Side-chain replacements in a minibinder against a Pseudoalteromonas PAAR domain-containing protein

An exposed strand edge offers backbone groups that need hydrogen-bond partners, while exposed aromatic rings favor nonpolar cover. The site on this PAAR domain-containing protein from Pseudoalteromonas presented both to an 82-residue minibinder. Nothing was assayed: all structures and effects on binding were computed.

Target sequence: MPAISLNKAQTNLHDDYNPATVAAAQNTFKVGGEAVLCVGDVLSVHLHSKDSKLPPHAGQTVTKGAPGFTIGRKAVARVGDVSSCNAKIEDGFAQFIVGNKGGAA

Starting binder sequence: GMVFVRDNLRVEVEQDGERVTFRFFVNGRPVDEQIMSLDTIRETVDRLRRYGAVDKVRIGGLKDPSMARLWLRAMEEVLARQ

Here is the predicted structure of the unmutated complex.
Amino acid sequence: MPAISLNKAQTNLHDDYNPATVAAAQNTFKVGGEAVLCVGDVLSVHLHSKDSKLPPHAGQTVTKGAPGFTIGRKAVARVGDVSSCNAKIEDGFAQFIVGNKGGAA
Amino acid sequence: GMVFVRDNLRVEVEQDGERVTFRFFVNGRPVDEQIMSLDTIRETVDRLRRYGAVDKVRIGGLKDPSMARLWLRAMEEVLARQ
């Protein structure tokens, strides 16, 4: 059950690119002092960990979120949700789970 | 739909099957909108109650949890009416 993700959450290392942080665009819904992340929120610029000649990941955004929770018509992002560069969010607020309870498809 | 009011705060609730819309107002002005599935509402209420975490939530740009508490009350009533 994935936890809701918040401003400044880190992503995984992905395709040998360094982790990014994710910046929340909305500022009216907060948990634990940080704004909730949504689809469209921007990842920090991050570089390939080994090859400085490869282009940076810039302008990458969260691309998937919870199907059952929107804030301002944008899906809420959770731990494990992916971005445009295939980074996955790794940090969340464990007391606030956003997902389909019961797991049935 | 249902309406929940406390002081200058209002939450309007509209349900269309499994889809529930919460609209939040401060001094009569809209400040936020959420759409939640019933499954998400059930899990959210369970987790907020289990951890006592509603006081860590802020809605509508408020610096205190008054709107979050109203939101929790609204979600609980949605579940009670299922």

In the starting model, binder strand 4 paired with the target backbone at Gly68, Thr70 and Gly72, and binder Glu33 formed a salt bridge with target Arg73. Strand 5 and its flanking loops paired with target Thr28, Lys30 and Gly32. Side chains from these strands and helices 1 and 2 covered target Phe29, Phe69, Phe96 and Ile97. A script chose the replacements, all in the binder, and each variant was compared with the incumbent, the best design up to that point.

1. The combination p.Gln34Arg/p.Glu43Asp/p.Arg47Glu greatly impaired predicted binding. Binder Gln34, on strand 4, had rested against target Phe29 and Phe69, while Glu43 and Arg47 of helix 1 lay against target Ile97. The variant could not be placed reliably on the target. A charge beside the rings or shorter helix side chains may have spoiled the packing, but their effects could not be separated.

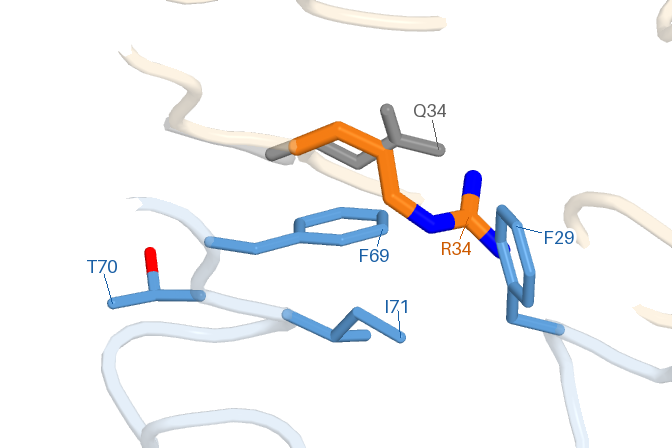
The p.Gln34Arg replacement with target Phe29 and Phe69; close-ups show the old side chain in gray, the new in orange and target residues in blue. Throughout, dashed lines are the polar contacts of just the one model drawn; a bond that most other predictions lack is treated as absent in the text.

2. With p.Asp32Gln/p.Met36Arg/p.Glu43Leu, the binder likely ranked far below the incumbent. On strand 4, Asp32 had only grazed the target, but Met36 had covered target Phe69; Glu43 had met target Ile97. Again no dependable complex emerged. Exchanging methionine for a charged residue at an aromatic surface was a plausible, unisolated cause.

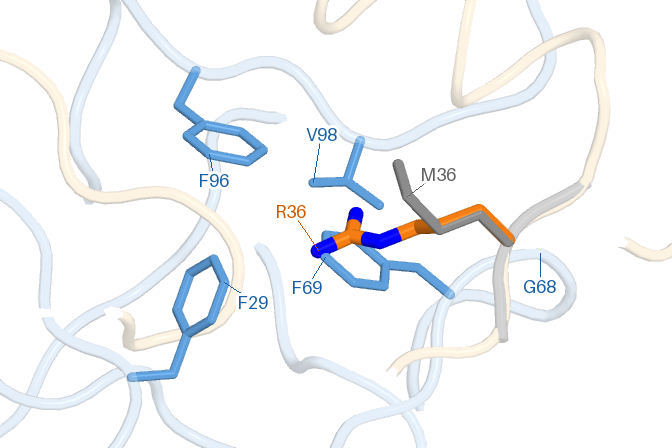
The p.Met36Arg replacement with target Phe29, Phe69 and Phe96.

3. For p.Trp71Phe, the predicted effect on binding was strongly unfavorable. Binder Trp71, in helix 2, had packed against target Phe29 and Phe96, and this replacement alone left the binding arrangement uncertain. Phenylalanine is aromatic but smaller, which suggested that the full bulk of the indole was needed to fill this space.

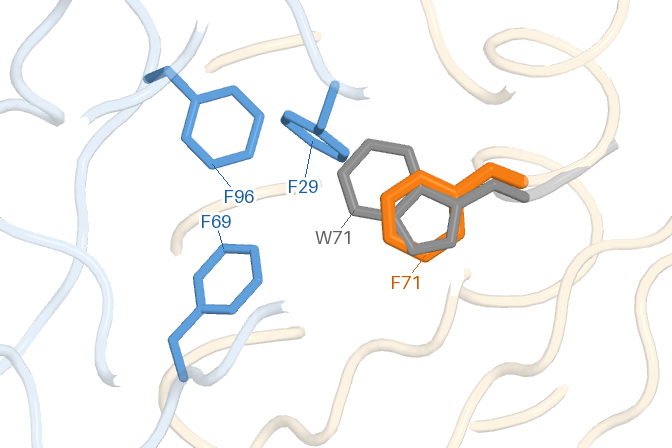
The p.Trp71Phe replacement with target Phe29, Phe69 and Phe96.

4. With p.Asp46Glu in place, the binder outperformed the incumbent in predicted binding and succeeded it. Neither acid at this helix 1 position made lasting contact with the target, although binder Asp32 gained a hydrogen bond to target Thr28. Glutamate generally suits helices better than aspartate, so the benefit may have come through a steadier helix.

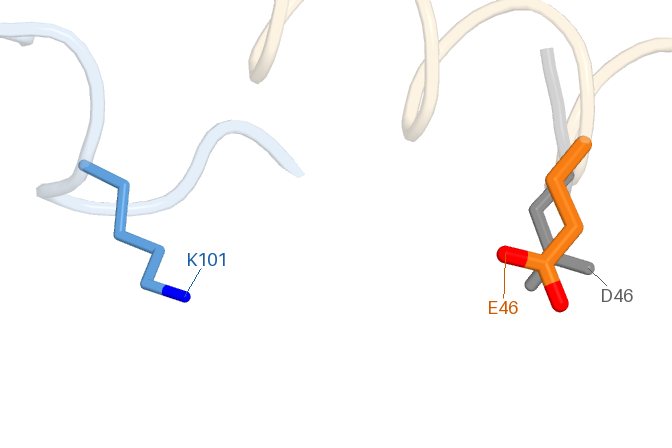
The p.Asp46Glu replacement with target Lys101.

5. The p.Lys56Gln variant was about level with the incumbent in predicted binding and was not kept. Like lysine, glutamine in this loop made a backbone hydrogen bond with target Gly32 and leaned on target Phe93, so the positive charge appeared dispensable. Binder Gly61 lost its backbone bond to target Thr28 without evident cost.

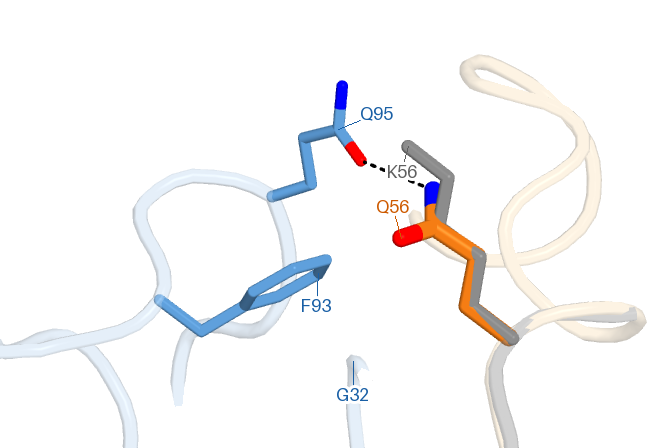
The p.Lys56Gln replacement with target Gly32, Phe93 and Gln95.

6. The replacement p.Asp32Val left predicted binding essentially unmoved, and the incumbent stayed. Valine packed against target Thr28 where aspartate had hydrogen-bonded to it. Binder Gln34 also left target Phe29, and Gly61 lost its bond to Thr28. Threonine offers both a hydroxyl and a methyl group, which may explain why either kind of neighbor served.

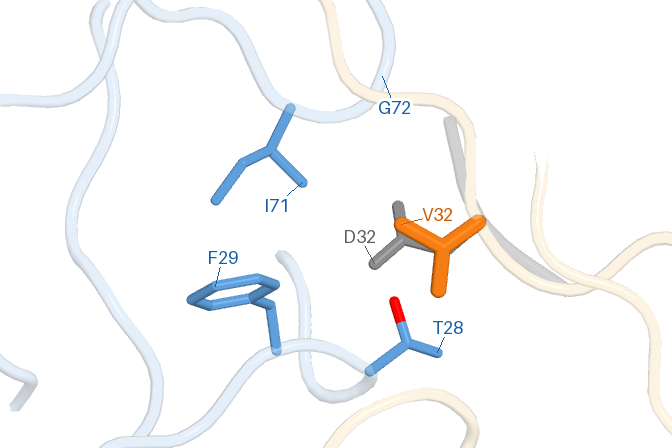
The p.Asp32Val replacement with target Thr28 and Phe29.

7. With p.Arg6Glu/p.Lys56Pro/p.Leu62Gln, the binder likely fell far below the incumbent. No trustworthy placement was found. Of the three original residues, only Lys56 had engaged the target steadily, at Gly32 and Phe93. Arg6 in strand 1 and Leu62 in a loop might have supported the binder's own fold, but the contacts could not identify the cause.

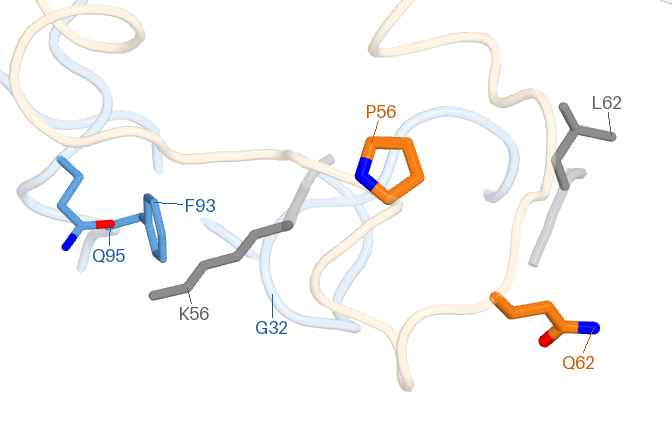
The p.Lys56Pro and p.Leu62Gln replacements with target Gly32, Phe93 and Gln95.

8. For p.Gln34Ala/p.Lys56Pro/p.Lys63Asp, the predicted effect was favorable, and this variant became the incumbent. Ala34 gave up glutamine's packing on target Phe29 and Phe69, only brushing Phe69 and Thr70. Binder Asp32 now packed on target Thr28 and Phe29, while Val57 left Phe29 and Arg23 came near the like-charged target Arg73. Loop position 63 stayed clear of the target. Pro56 retained the Phe93 contact and the Gly32 bond, presumably through its carbonyl, since proline has no amide hydrogen. Proline was therefore tolerated here, pointing to its companions in variant 7, though no single replacement could claim this gain.

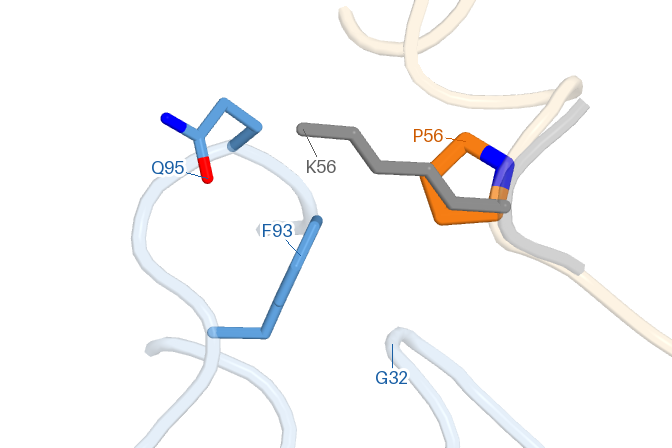
The p.Lys56Pro replacement with target Gly32, Phe93 and Gln95.

9. With p.Glu18Met/p.Val31Ser/p.Thr44Met in place, the binder underperformed the incumbent in predicted binding. In helix 1, Met44 reached target Phe29 as well as Phe96, which threonine had already touched. Ser31 on strand 4 traded a glancing contact with target Thr28 for a backbone bond to target Lys101, and loop position 18 lost its faint touch on target Ala105. The binder shifted on the target, and its Asp39 left Lys101. The longer methionine at 44 may have displaced the binder rather than filled a gap.

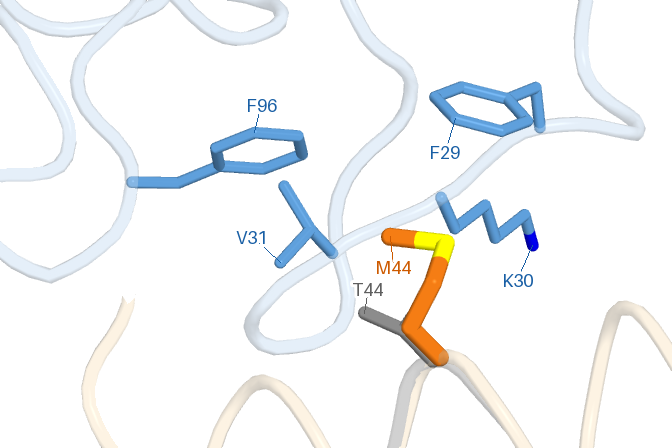
The p.Thr44Met replacement with target Phe29 and Phe96.

10. The p.Asp32Asn/p.Met36Ala/p.Arg47Asp variant was predicted to be a much weaker binder than the incumbent. Asn32 hydrogen-bonded to target Gln26 and Thr28 but lost aspartate's packing. Ala36 scarcely reached target Phe69, and Asp47 bonded to the backbone of target Ile97 instead of packing on that residue. Elsewhere, binder Val31 and Val57 gained contacts, while Thr40 and Gly61 lost some. The new polar bonds apparently could not repay the lost nonpolar cover.

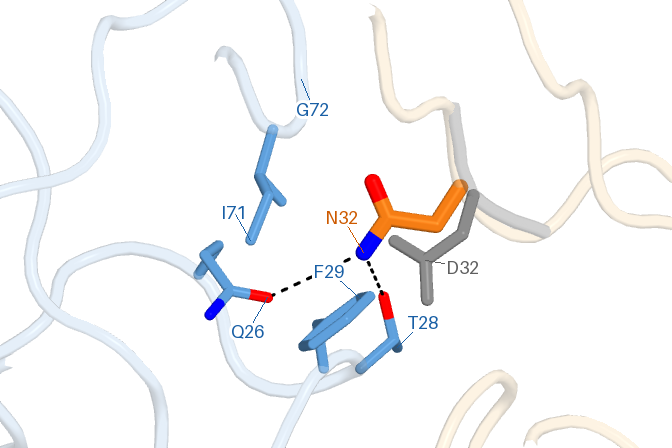
The p.Asp32Asn replacement with target Gln26, Thr28 and Phe29.

11. The combination p.Ile35Val/p.Glu43Arg/p.Ile59Met severely impaired predicted binding. Binder Ile35 had paired with target Thr70 through its backbone, Glu43 had bonded to the backbone of target Gly99, and Ile59 on strand 5 had packed on target Phe29. The variant had no credible docked position. Arginine could not accept a hydrogen bond as glutamate had, and flexible methionine may have fitted Phe29 poorly; neither was tested alone.

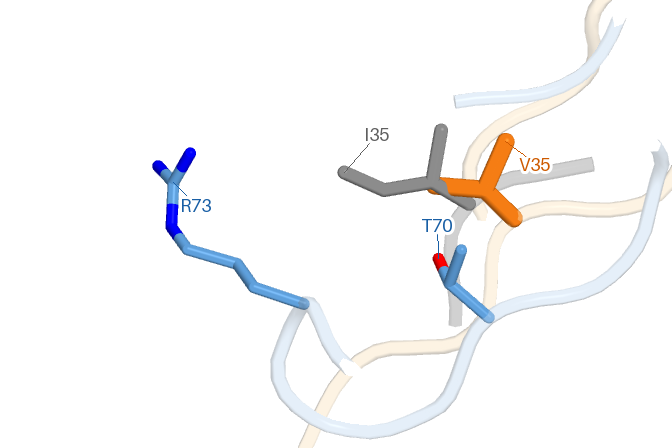
The p.Ile35Val replacement with target Thr70 and Arg73.

12. With p.Pro56Thr/p.Arg58Lys/p.Gly60Ser, the binder likely ranked well below the incumbent. These positions, in and around strand 5, kept their backbone bonds to target Gly32, Lys30 and Thr28, and Thr56 still met target Phe93. Binder Val57 regained target Phe29, while Asp32 lost its packing on Thr28 and Phe29. These changes explained little, but glycine permits backbone angles that serine may have resisted.

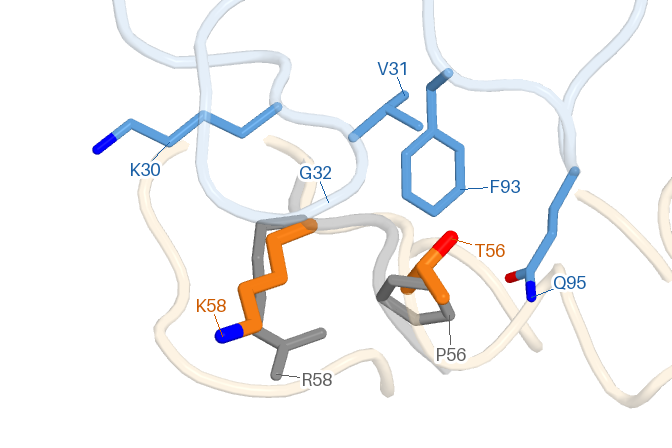
The p.Pro56Thr and p.Arg58Lys replacements with target Lys30, Gly32 and Phe93.

13. For p.Val5Glu/p.Val54Pro/p.Asp55Pro, the predicted effect was favorable, making this the new incumbent. None of these positions, in strand 1 and the loop before strand 5, held a steady target contact before or after. However, binder Tyr51 gained packing on target Phe93, and Val57 on target Phe29. The prolines may have stiffened the loop and positioned these neighbors, although Glu5 could also have contributed.

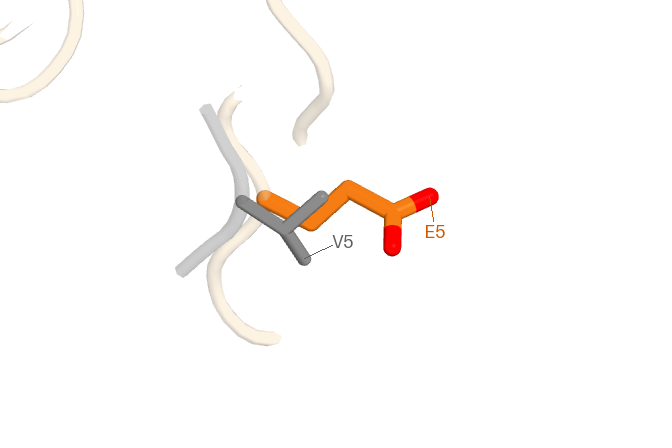
The p.Val5Glu replacement, with no target residue close enough to be drawn.

14. With p.Gly60Val in place, the binder badly underperformed the incumbent in predicted binding. The backbone bond from this loop position to target Thr28 survived, but binder Asp32 left target Phe29, and Thr40 lost its hydrogen bond and packing at target Gly68. A side chain here probably strained the loop or crowded the pairing, with effects across the interface. That reading also fitted Ser60 in variant 12.

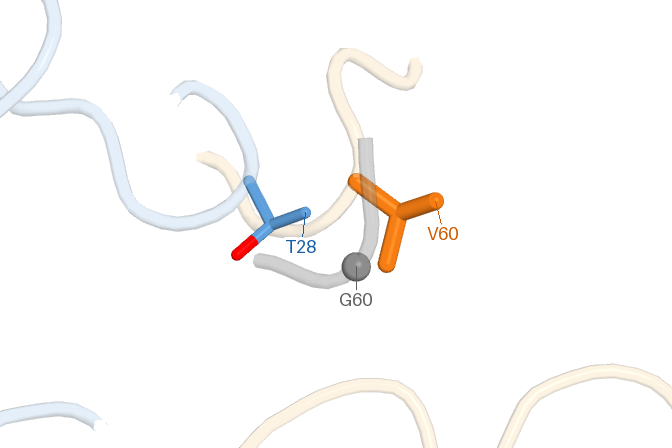
The p.Gly60Val replacement with target Thr28.

15. The p.Phe24Ile/p.Arg47Leu/p.Pro56Lys variant was predicted to be a far weaker binder than the incumbent. Leu47 added target Phe96 to the existing Ile97 contact, but binder Leu48 lost Phe96. Lys56 kept the Gly32 bond, yet both it and binder Tyr51 lost target Phe93. On strand 3, Ile24 lacked phenylalanine's slight contact with target Phe29, which binder Asp32 also left. Since lysine had reached Phe93 in earlier designs, the loss may have reflected wider repacking.

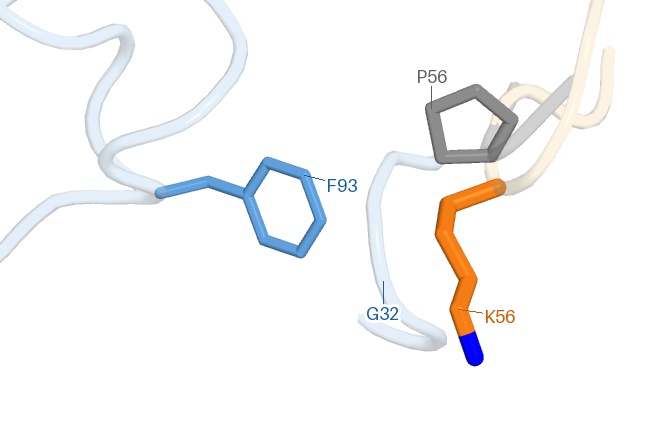
The p.Pro56Lys replacement with target Gly32 and Phe93.

16. The replacement p.Val31Gln made no appreciable difference to predicted binding and was dropped. Both side chains only skimmed target Thr28. Binder Asp32 lost its hydrogen bond and packing at target Thr28 and Phe29 and moved against target Gly72. Those Asp32 contacts thus seemed expendable, and were unlikely by themselves to explain earlier gains or losses.

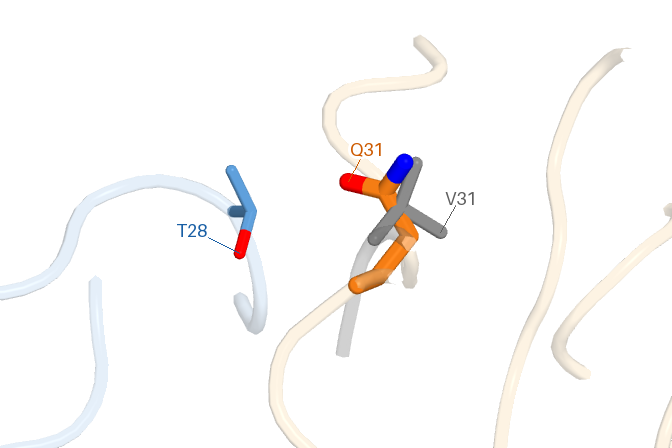
The p.Val31Gln replacement with target Thr28.

17. With p.Ile35Arg, the binder likely ranked alongside the incumbent, which remained. The backbone bond to target Thr70 persisted, and both Arg35 and binder Arg19 gained packing on target Ala105. Contact with this terminal, probably mobile, residue seemed to add little. Position 35 appeared to work mainly through its backbone.

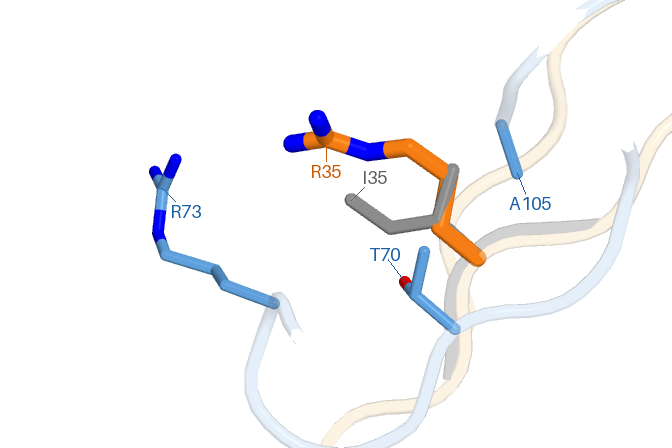
The p.Ile35Arg replacement with target Thr70, Arg73 and Ala105.

18. For p.Tyr51Ser/p.Arg58Asp/p.Gly60His, the predicted effect was strongly unfavorable. In helix 1, the small Ser51 lost tyrosine's packing on target Phe93 and Gln95. Asp58 and His60 kept their backbone bonds to target Lys30 and Thr28, but binder Asp32 and Thr40 lost packing. Removing the aromatic ring and giving position 60 a side chain were both plausible causes.

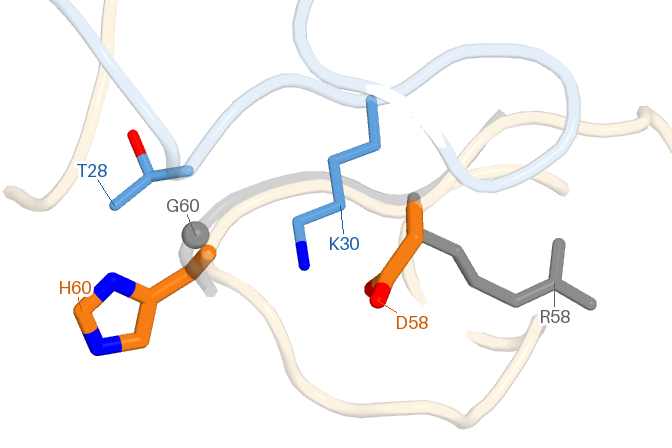
The p.Arg58Asp and p.Gly60His replacements with target Thr28 and Lys30.

The best design was variant 13, which accumulated p.Val5Glu/p.Gln34Ala/p.Asp46Glu/p.Val54Pro/p.Asp55Pro/p.Lys56Pro/p.Lys63Asp. It was predicted to bind far better than the starting design, with a confidently modelled interface.

Final binder sequence: GMVFERDNLRVEVEQDGERVTFRFFVNGRPVDEAIMSLDTIRETVERLRRYGAPPPVRIGGLDDPSMARLWLRAMEEVLARQ

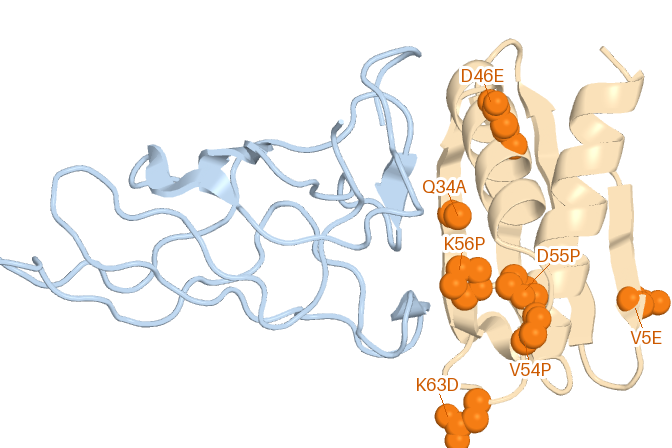
The final complex, with the target in pale blue, the binder in pale orange and side chains that differ from the start as orange spheres.

For this target, the predictions favored backbone pairing along both strand edges: binder Glu33, Ile35 and Ser37 with target Gly72, Thr70 and Gly68, and binder Pro56, Arg58, Gly60 and Gly61 with target Gly32, Lys30 and Thr28. Glu33 also supplied an acidic partner for target Arg73, though it was never varied.

The target's rings were best served by close-fitting, largely nonpolar cover. Binder Trp71 lay against Phe29 and Phe69, Met36 and Thr40 against Phe69, Val57 and Ile59 against Phe29, Thr44 and Leu48 against Phe96, and Tyr51 and Pro56 against Phe93. The long side chains of binder Glu43 and Arg47 covered target Ile97, with Glu43 also bonding to target Gly99.

The clearest things to avoid, according to the predictions, were a smaller ring at binder position 71 and a side chain at 60. Replacing Met36, Glu43 or Arg47 always accompanied large predicted losses, but only in combinations. Positions 31, 32, 35 and 56 each tolerated a different kind of side chain. The predicted gains came mostly with replacements that made little or no direct contact, including Glu46 and the set containing Pro54 and Pro55, which suggested preserving the aromatic cover while steadying the helix and loop that present it.